# Minibinder variants against nucleoid-associated protein BWY50_00117

The target is nucleoid-associated protein BWY50_00117, from Spirochaetota.

Target sequence: MNPFELLKNAQAIKEQMARMQDILPAIRATGNAGAGMVTITLNGKFTVVDIAIEEAATEDLETLQLLIQSAFNDASAKLQQKLQDEGLKAVSMMGQS

Starting binder: SSPEEDVFRFIRLSVKQGPPFMQYFFSLKLADPTDEEHARAVEQVRAQGLFDDEINAVFPAEDEDGNPVAIVLTEKQVRVVRLDQ

Co-folded model of the target and the binder:
Amino acid sequence: MNPFELLKNAQAIKEQMARMQDILPAIRATGNAGAGMVTITLNGKFTVVDIAIEEAATEDLETLQLLIQSAFNDASAKLQQKLQDEGLKAVSMMGQS
Amino acid sequence: SSPEEDVFRFIRLSVKQGPPFMQYFFSLKLADPTDEEHARAVEQVRAQGLFDDEINAVFPAEDEDGNPVAIVLTEKQVRVVRLDQ
Repeated sequence: MNPFELLKNAQAIKEQMARMQDILPAIRATGNAGAGMVTITLNGKFTVVDIAIEEAATEDLETLQLLIQSAFNDASAKLQQKLQDEGLKAVSMMGQS
Repeated sequence: SSPEEDVFRFIRLSVKQGPPFMQYFFSLKLADPTDEEHARAVEQVRAQGLFDDEINAVFPAEDEDGNPVAIVLTEKQVRVVRLDQ
């Protein structure tokens, strides 16, 4: 592919990358552990934006640490799936714009 | 491949690599290169010889420390590589 063709493809994808960087901070996914005793919410940049811990989860430090890890991993997995689903919607909508 | 196919491929491959890649991608500042700067970045990426499949796109960027990098999309992978200079 010559440099000008590669540049044209890059411009379209760059515009979508920039759009993703603008939109993703608003996307949320919440993970749970211990039947909701610990919840962690991530945004689309995989930044923690909220943690909720019920008092019952605080009685044993080692258990709490495991619940936090589990809630984060659950949030991460859900966010990963949500980003994939939103990406498929975005590509479908490109043909309409 | 079409721009739409490349966007879909970028999203799918990026998500498949998982959270560390996604967090790294969002830490990057996408560049707005001239055509000459872009062509130089493409040549640097090709000279590194890291990819055995077709390069579909090269996106110059900067990491948080100001180092020049490129996001490279191929048929099989998405990867961030360093640029020299």

All structures and outcomes described here are predicted by a model, and none comes from an experiment.

## Trial 1: p.Val58Leu

Val58, on the binder's first strand, grazes the target's Ala10. Lengthening it to leucine is predicted to be harmless, and the starting binder remains the working design. Leu58 also only brushes Ala10, so the extra carbon apparently finds little to grip.

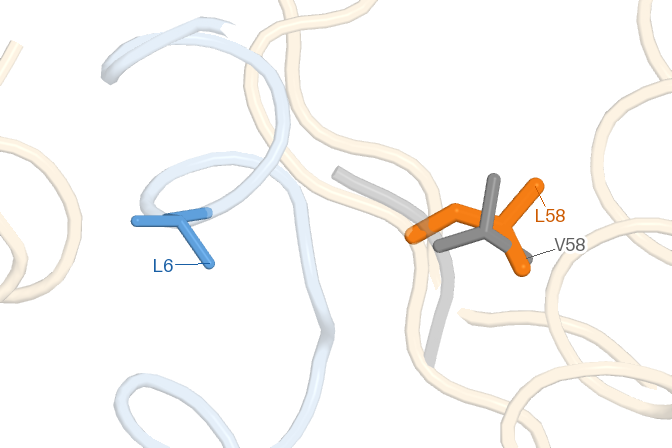
p.Val58Leu near the target's Leu6, with the old side chain in gray, the new one in orange and the target residue in blue. Only one of the repeated predictions is pictured each time, with dashes for its possible hydrogen bonds; some don't hold up in repeat predictions, and the text doesn't count them.

## Trial 2: p.Glu4Asp

In the binder's first helix, Glu4 makes glancing contact with the target's Val91 and Met94. Shortening it to aspartate is expected to leave affinity about the same, and the change is not kept. Asp4 has no consistent partner, which suggests those light contacts contribute little.

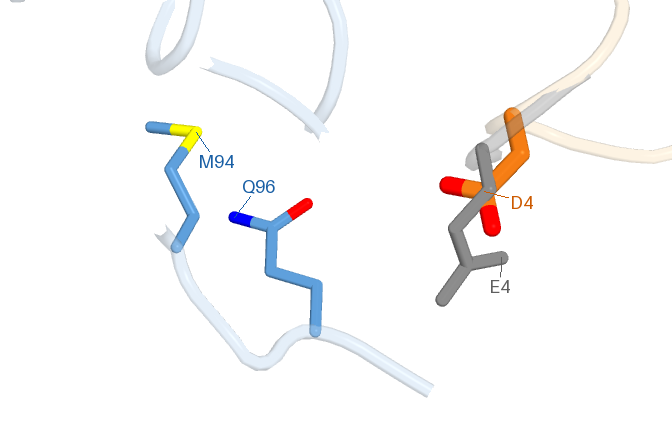
p.Glu4Asp with the target's Met94 and Gln96.

## Trial 3: p.Pro3Tyr

Tyrosine replaces binder Pro3, which sits near the start of the first helix and skims the target's Asn9 and Ala12. The change is predicted to be harmful and is dropped. The model cannot place this variant reliably, so contacts offer no explanation.

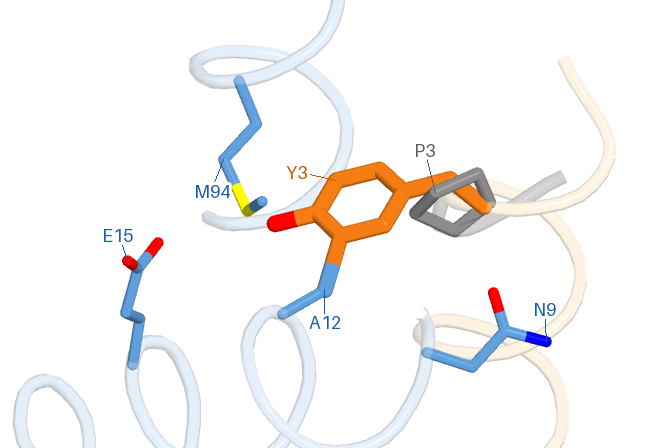
p.Pro3Tyr with the target's Asn9, Ala12, Glu15 and Met94.

## Trial 4: p.Val7Arg

One turn along, binder Val7 nestles among the target's Ile13, Gln16 and Met94. With arginine there, the design is less likely to bind, by the model, so valine stays. No dependable bound arrangement emerges, but a long, charged side chain is plausibly a poor match for this largely nonpolar patch.

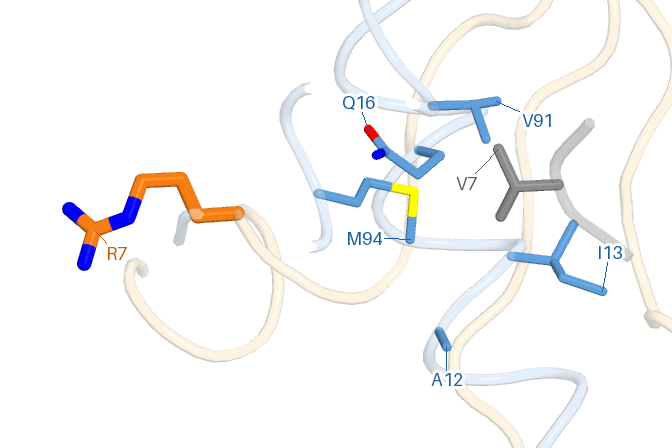
p.Val7Arg overlaid on the working design's pose, with the target's Ala12, Ile13, Gln16, Val91 and Met94.

## Trial 5: p.Asp6Ala

The neighbouring binder residue, Asp6, only just reaches the target's Asn9 and Ile13. Alanine here is expected to enhance affinity and enters the working design.

Ala6 rests against Asn9. Farther off, binder Ile11, Pro19 and Met22 pick up the target's Leu88, Gln80 and Leu83, respectively, while some other contacts lapse. Alanine may help by favoring the helix and removing a charge from the edge of the interface.

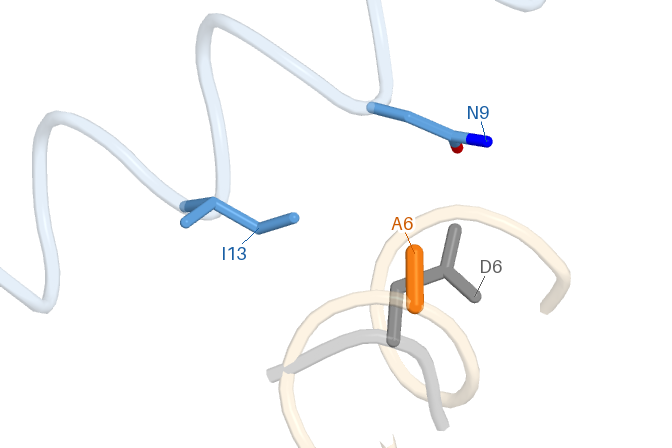
p.Asp6Ala beside the target's Asn9 and Ile13.

## Trial 6: p.Asp32Tyr

Asp32, in a binder loop, forms a salt bridge with the target's Lys14. Exchanging it for tyrosine is predicted to diminish binding, and aspartate is retained. The ring lies against Lys14 but cannot pair with its charge, which is the likely cost. Binder Val15 also loses its contacts with the target's Gln80 and Gln84.

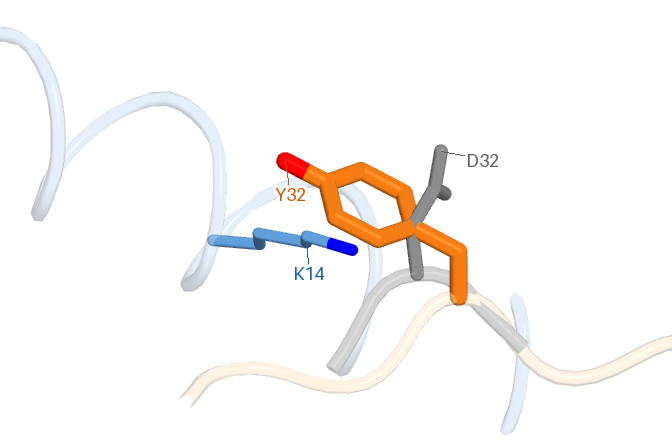
p.Asp32Tyr next to the target's Lys14.

## Trial 7: p.Phe59Val

On the binder's first strand, Phe59 leans on the target's Ala10 and Ile13. Trimming it to valine is predicted to be advantageous, and the change is carried forward.

Val59 keeps both partners, and binder Phe26 now meets the target's Met20. Valine's branched side chain suits a strand, and its smaller size may let the two surfaces settle together more easily.

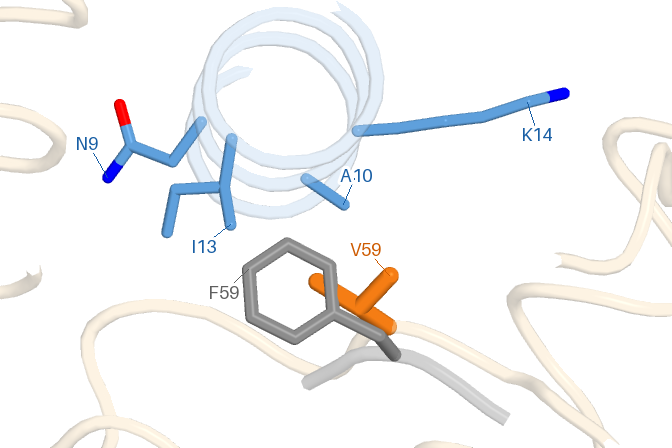
p.Phe59Val with the target's Asn9, Ala10, Ile13 and Lys14.

## Trial 8: p.Asp35Glu

Asp35, in the binder's third helix, lightly touches the target's Leu7. Glutamate is predicted to be tolerated, but is not adopted. The longer side chain makes fuller contact with Leu7, though an acid against a leucine probably offers little.

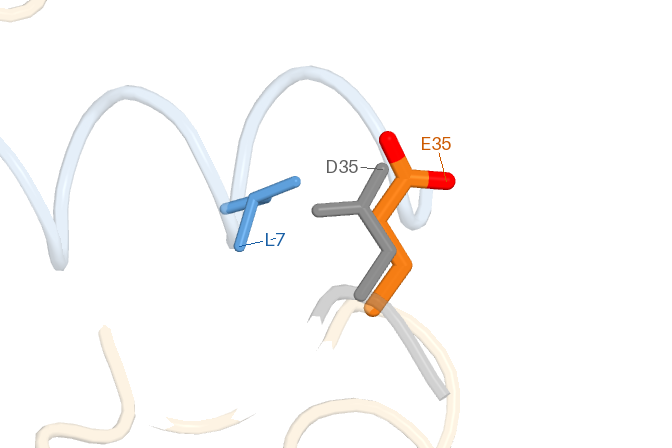
p.Asp35Glu beside the target's Leu7.

## Trial 9: p.Leu28Tyr

Binder loop residue Leu28, in marginal contact with the target's Gln21, becomes tyrosine. Predicted binding is essentially unchanged, so leucine stays. Tyr28 hydrogen-bonds to Gln21 through its backbone, an interaction that needs no aromatic ring.

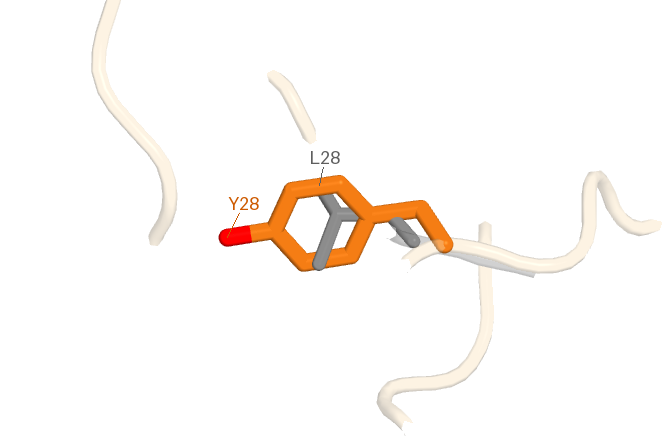
p.Leu28Tyr, with no target residue near enough to draw.

## Trial 10: p.Arg46Met

From the binder's third helix, Arg46 hydrogen-bonds to the backbone of the target's Met1. Methionine in its place is predicted to be harmless, and the working design stands. Met46 makes no lasting target contact. The lost bond, to a presumably mobile chain end, seems dispensable.

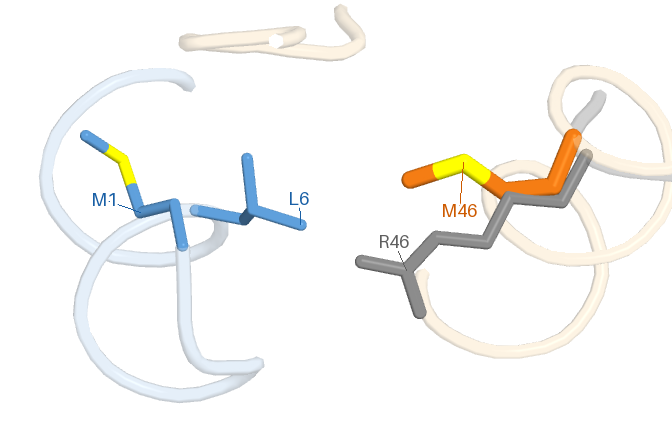
p.Arg46Met with the target's Met1 and Leu6.

## Trial 11: p.Leu30Pro

Proline replaces binder Leu30, a loop residue lying across the target's Lys14, Met17 and Ala18. The variant is about as likely to bind, by the model, and is set aside. Pro30 holds Lys14 and Met17 but gives up Ala18. A stiffer loop might offset the lost packing.

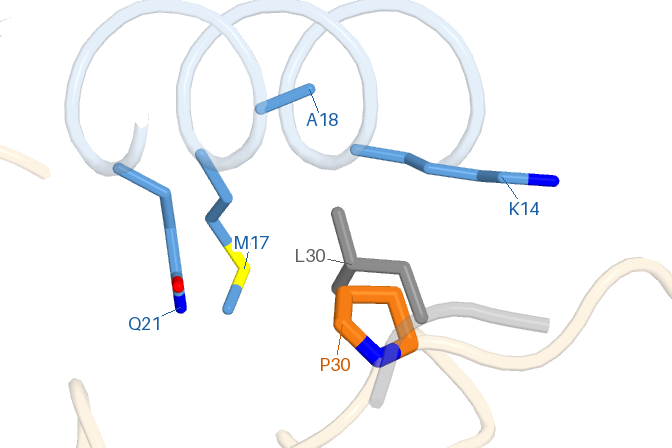
p.Leu30Pro with the target's Lys14, Met17, Ala18 and Gln21.

## Trial 12: p.Phe8Glu

Phe8, in the binder's first helix, sits against the target's Leu88. Changing it to glutamate is predicted to boost binding, and Glu8 joins the working design.

Glutamate still contacts Leu88, and binder Glu4 now lies against the target's Met94. Position 8 may be partly exposed, so that glutamate's methylenes supply enough packing while its charge faces water. The contacts alone do not settle the reason.

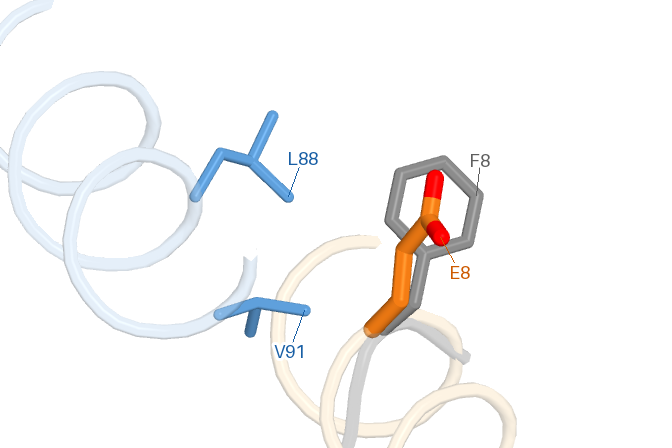
p.Phe8Glu beside the target's Leu88 and Val91.

## Trial 13: p.Asn56Leu

Asn56, on the binder's first strand, touches the target's Met1 and uses its own backbone to hydrogen-bond to the target's Asn9. Leucine is predicted to be tolerated, but is not kept. The Met1 contact goes while the backbone bond survives, suggesting that the side chain matters little.

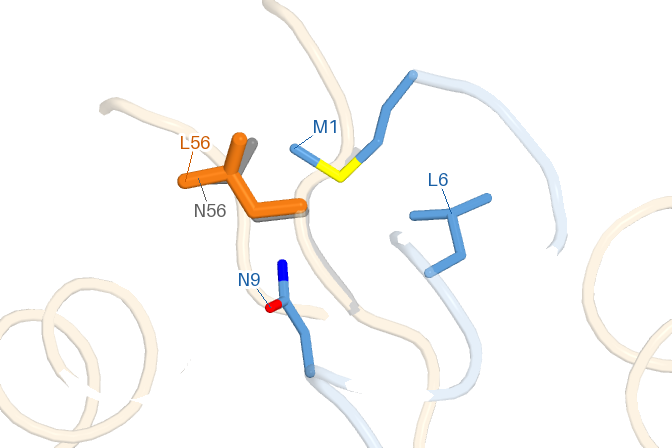
p.Asn56Leu with the target's Met1, Leu6 and Asn9.

## Trial 14: p.Phe25Val

In the working design, Phe25 of the second helix only grazes the target's Met17 and Gln21. Replacing it with valine is predicted to be helpful, and the change is adopted.

Val25 itself hardly reaches Met17, but its binder neighbour Phe26 now packs against that methionine. Removing an underused ring may give the adjacent one room to sit better.

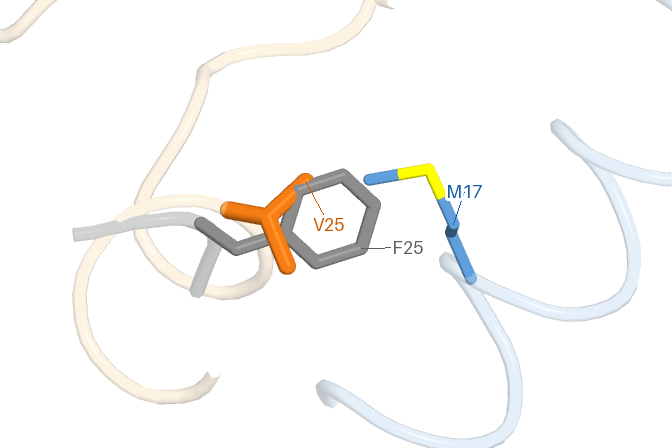
p.Phe25Val near the target's Met17.

## Trial 15: p.Asn56Ile

Binder Asn56, still touching the target's Met1 and bonded to its Asn9, now becomes isoleucine. Affinity is expected to stay much the same, and asparagine remains. Like leucine, isoleucine loses Met1 and preserves the backbone bond, again pointing to a mostly main-chain role.

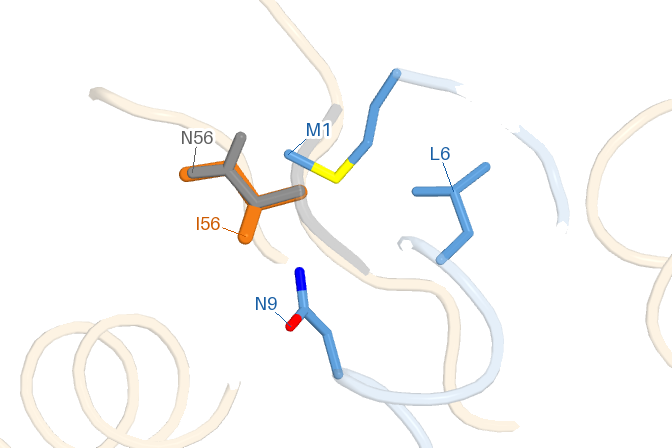
p.Asn56Ile with the target's Met1, Leu6 and Asn9.

## Trial 16: p.Val59Trp

Tryptophan replaces binder Val59, the strand residue facing the target's Ala10 and Ile13. This is predicted to be damaging, so valine is retained.

Trp59 keeps both partners and adds the target's Gln11 and Lys14. However, binder Phe26, Leu28 and Leu30 lose their hold on the target's Met17, Gln21 and Ala18, respectively. Since valine also outranks phenylalanine, a bulky ring here probably disturbs the neighbouring fit.

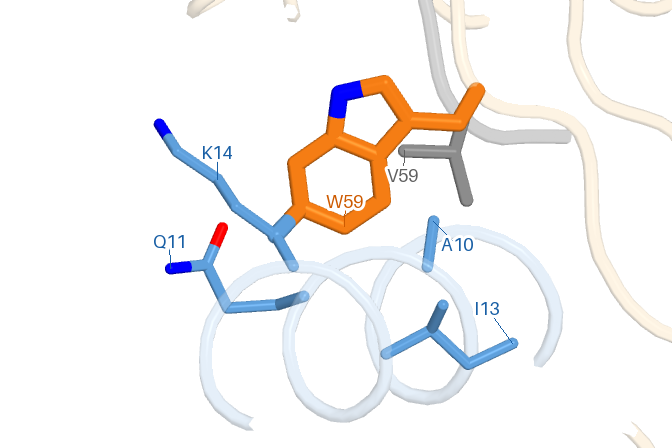
p.Val59Trp with the target's Ala10, Gln11, Ile13 and Lys14.

## Trial 17: p.Ala31Lys

The backbone of binder loop residue Ala31 hydrogen-bonds to the target's Lys14. A change to lysine is predicted to be neutral and is not taken up. The bond persists, and the new side chain probably points into solvent.

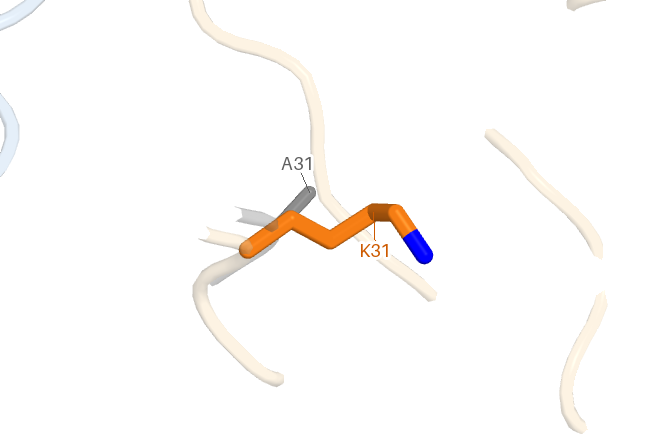
p.Ala31Lys, with no target residue within drawing range.

## Trial 18: p.Glu4Met

Binder Glu4, which now rests on the target's Met94, is changed to methionine. This is expected neither to enhance nor to reduce affinity, and glutamate stays. Met4 contacts the target's Gly95 instead. With aspartate also tolerated earlier, this helix position looks permissive.

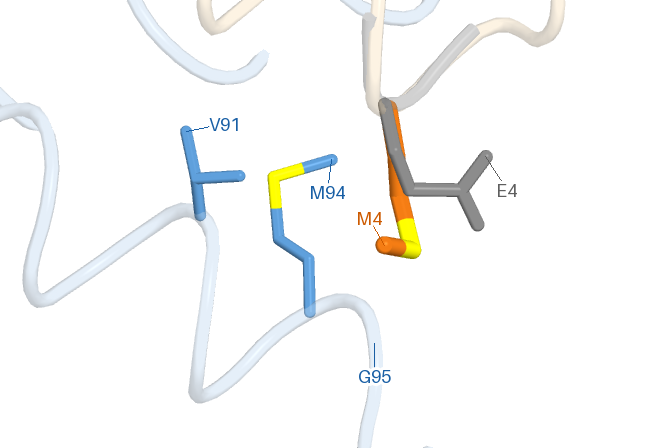
p.Glu4Met with the target's Val91, Met94 and Gly95.

## Trial 19: p.Pro3Ser

Serine replaces binder Pro3, which in the working design meets the target's Lys8. The change is predicted to be harmless, but is not carried forward. Ser3 keeps Lys8, and both its backbone and binder Ser2 hydrogen-bond to the target's Asn9. These bonds may merely replace ones to water, while serine's small size may explain why it is accepted and tyrosine is not.

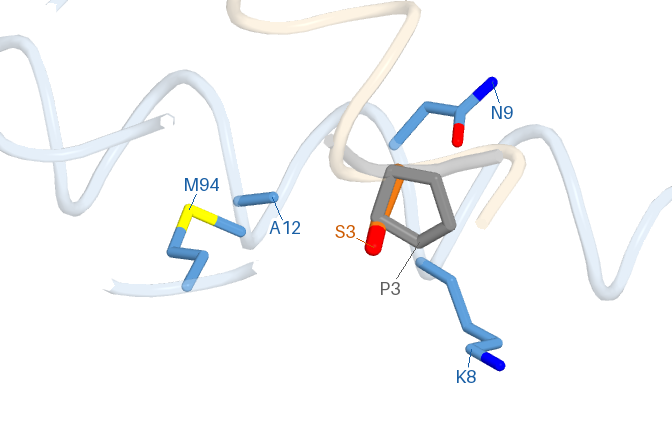
p.Pro3Ser with the target's Lys8, Asn9, Ala12 and Met94.

## The design with p.Asp6Ala/p.Phe8Glu/p.Phe25Val/p.Phe59Val

The working design from trial 14 is the best overall. By the model, it is far more likely to bind than the starting binder, and its interface is predicted with confidence.

Final binder: SSPEEAVERFIRLSVKQGPPFMQYVFSLKLADPTDEEHARAVEQVRAQGLFDDEINAVVPAEDEDGNPVAIVLTEKQVRVVRLDQ

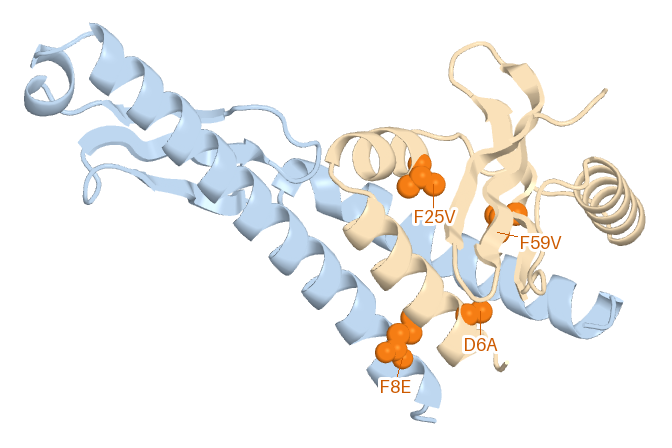
The whole final complex, with the target in pale blue, the binder in pale orange and the side chains that differ from the start as orange spheres.

## What this target wants from a binder

The predictions favor a largely nonpolar face laid along the target's helices. Binder Val7, Phe10 and Ile11 together cover the target's Ile13, Met17, Leu88, Val91 and Met94. Binder Pro19, Met22 and Gln23 gather around the target's Phe46, while binder Phe26 spans the target's Met17, Met20 and Leu24. Of these binder positions only 7 is varied, so the case for the others rests on modelled contacts.

Around that core, the model prefers compact side chains: alanine at binder position 6 and valine at 25 and 59. It also favors glutamate over phenylalanine at 8, and aspartate at 32 to pair with the target's Lys14. Binder positions 28, 31 and 56 hydrogen-bond through their backbones and accept the replacements tried.

The predictions argue against arginine at binder position 7, tyrosine at 3 or 32, and large aromatic rings at 59, where extra local contact can come at the expense of the surrounding interface.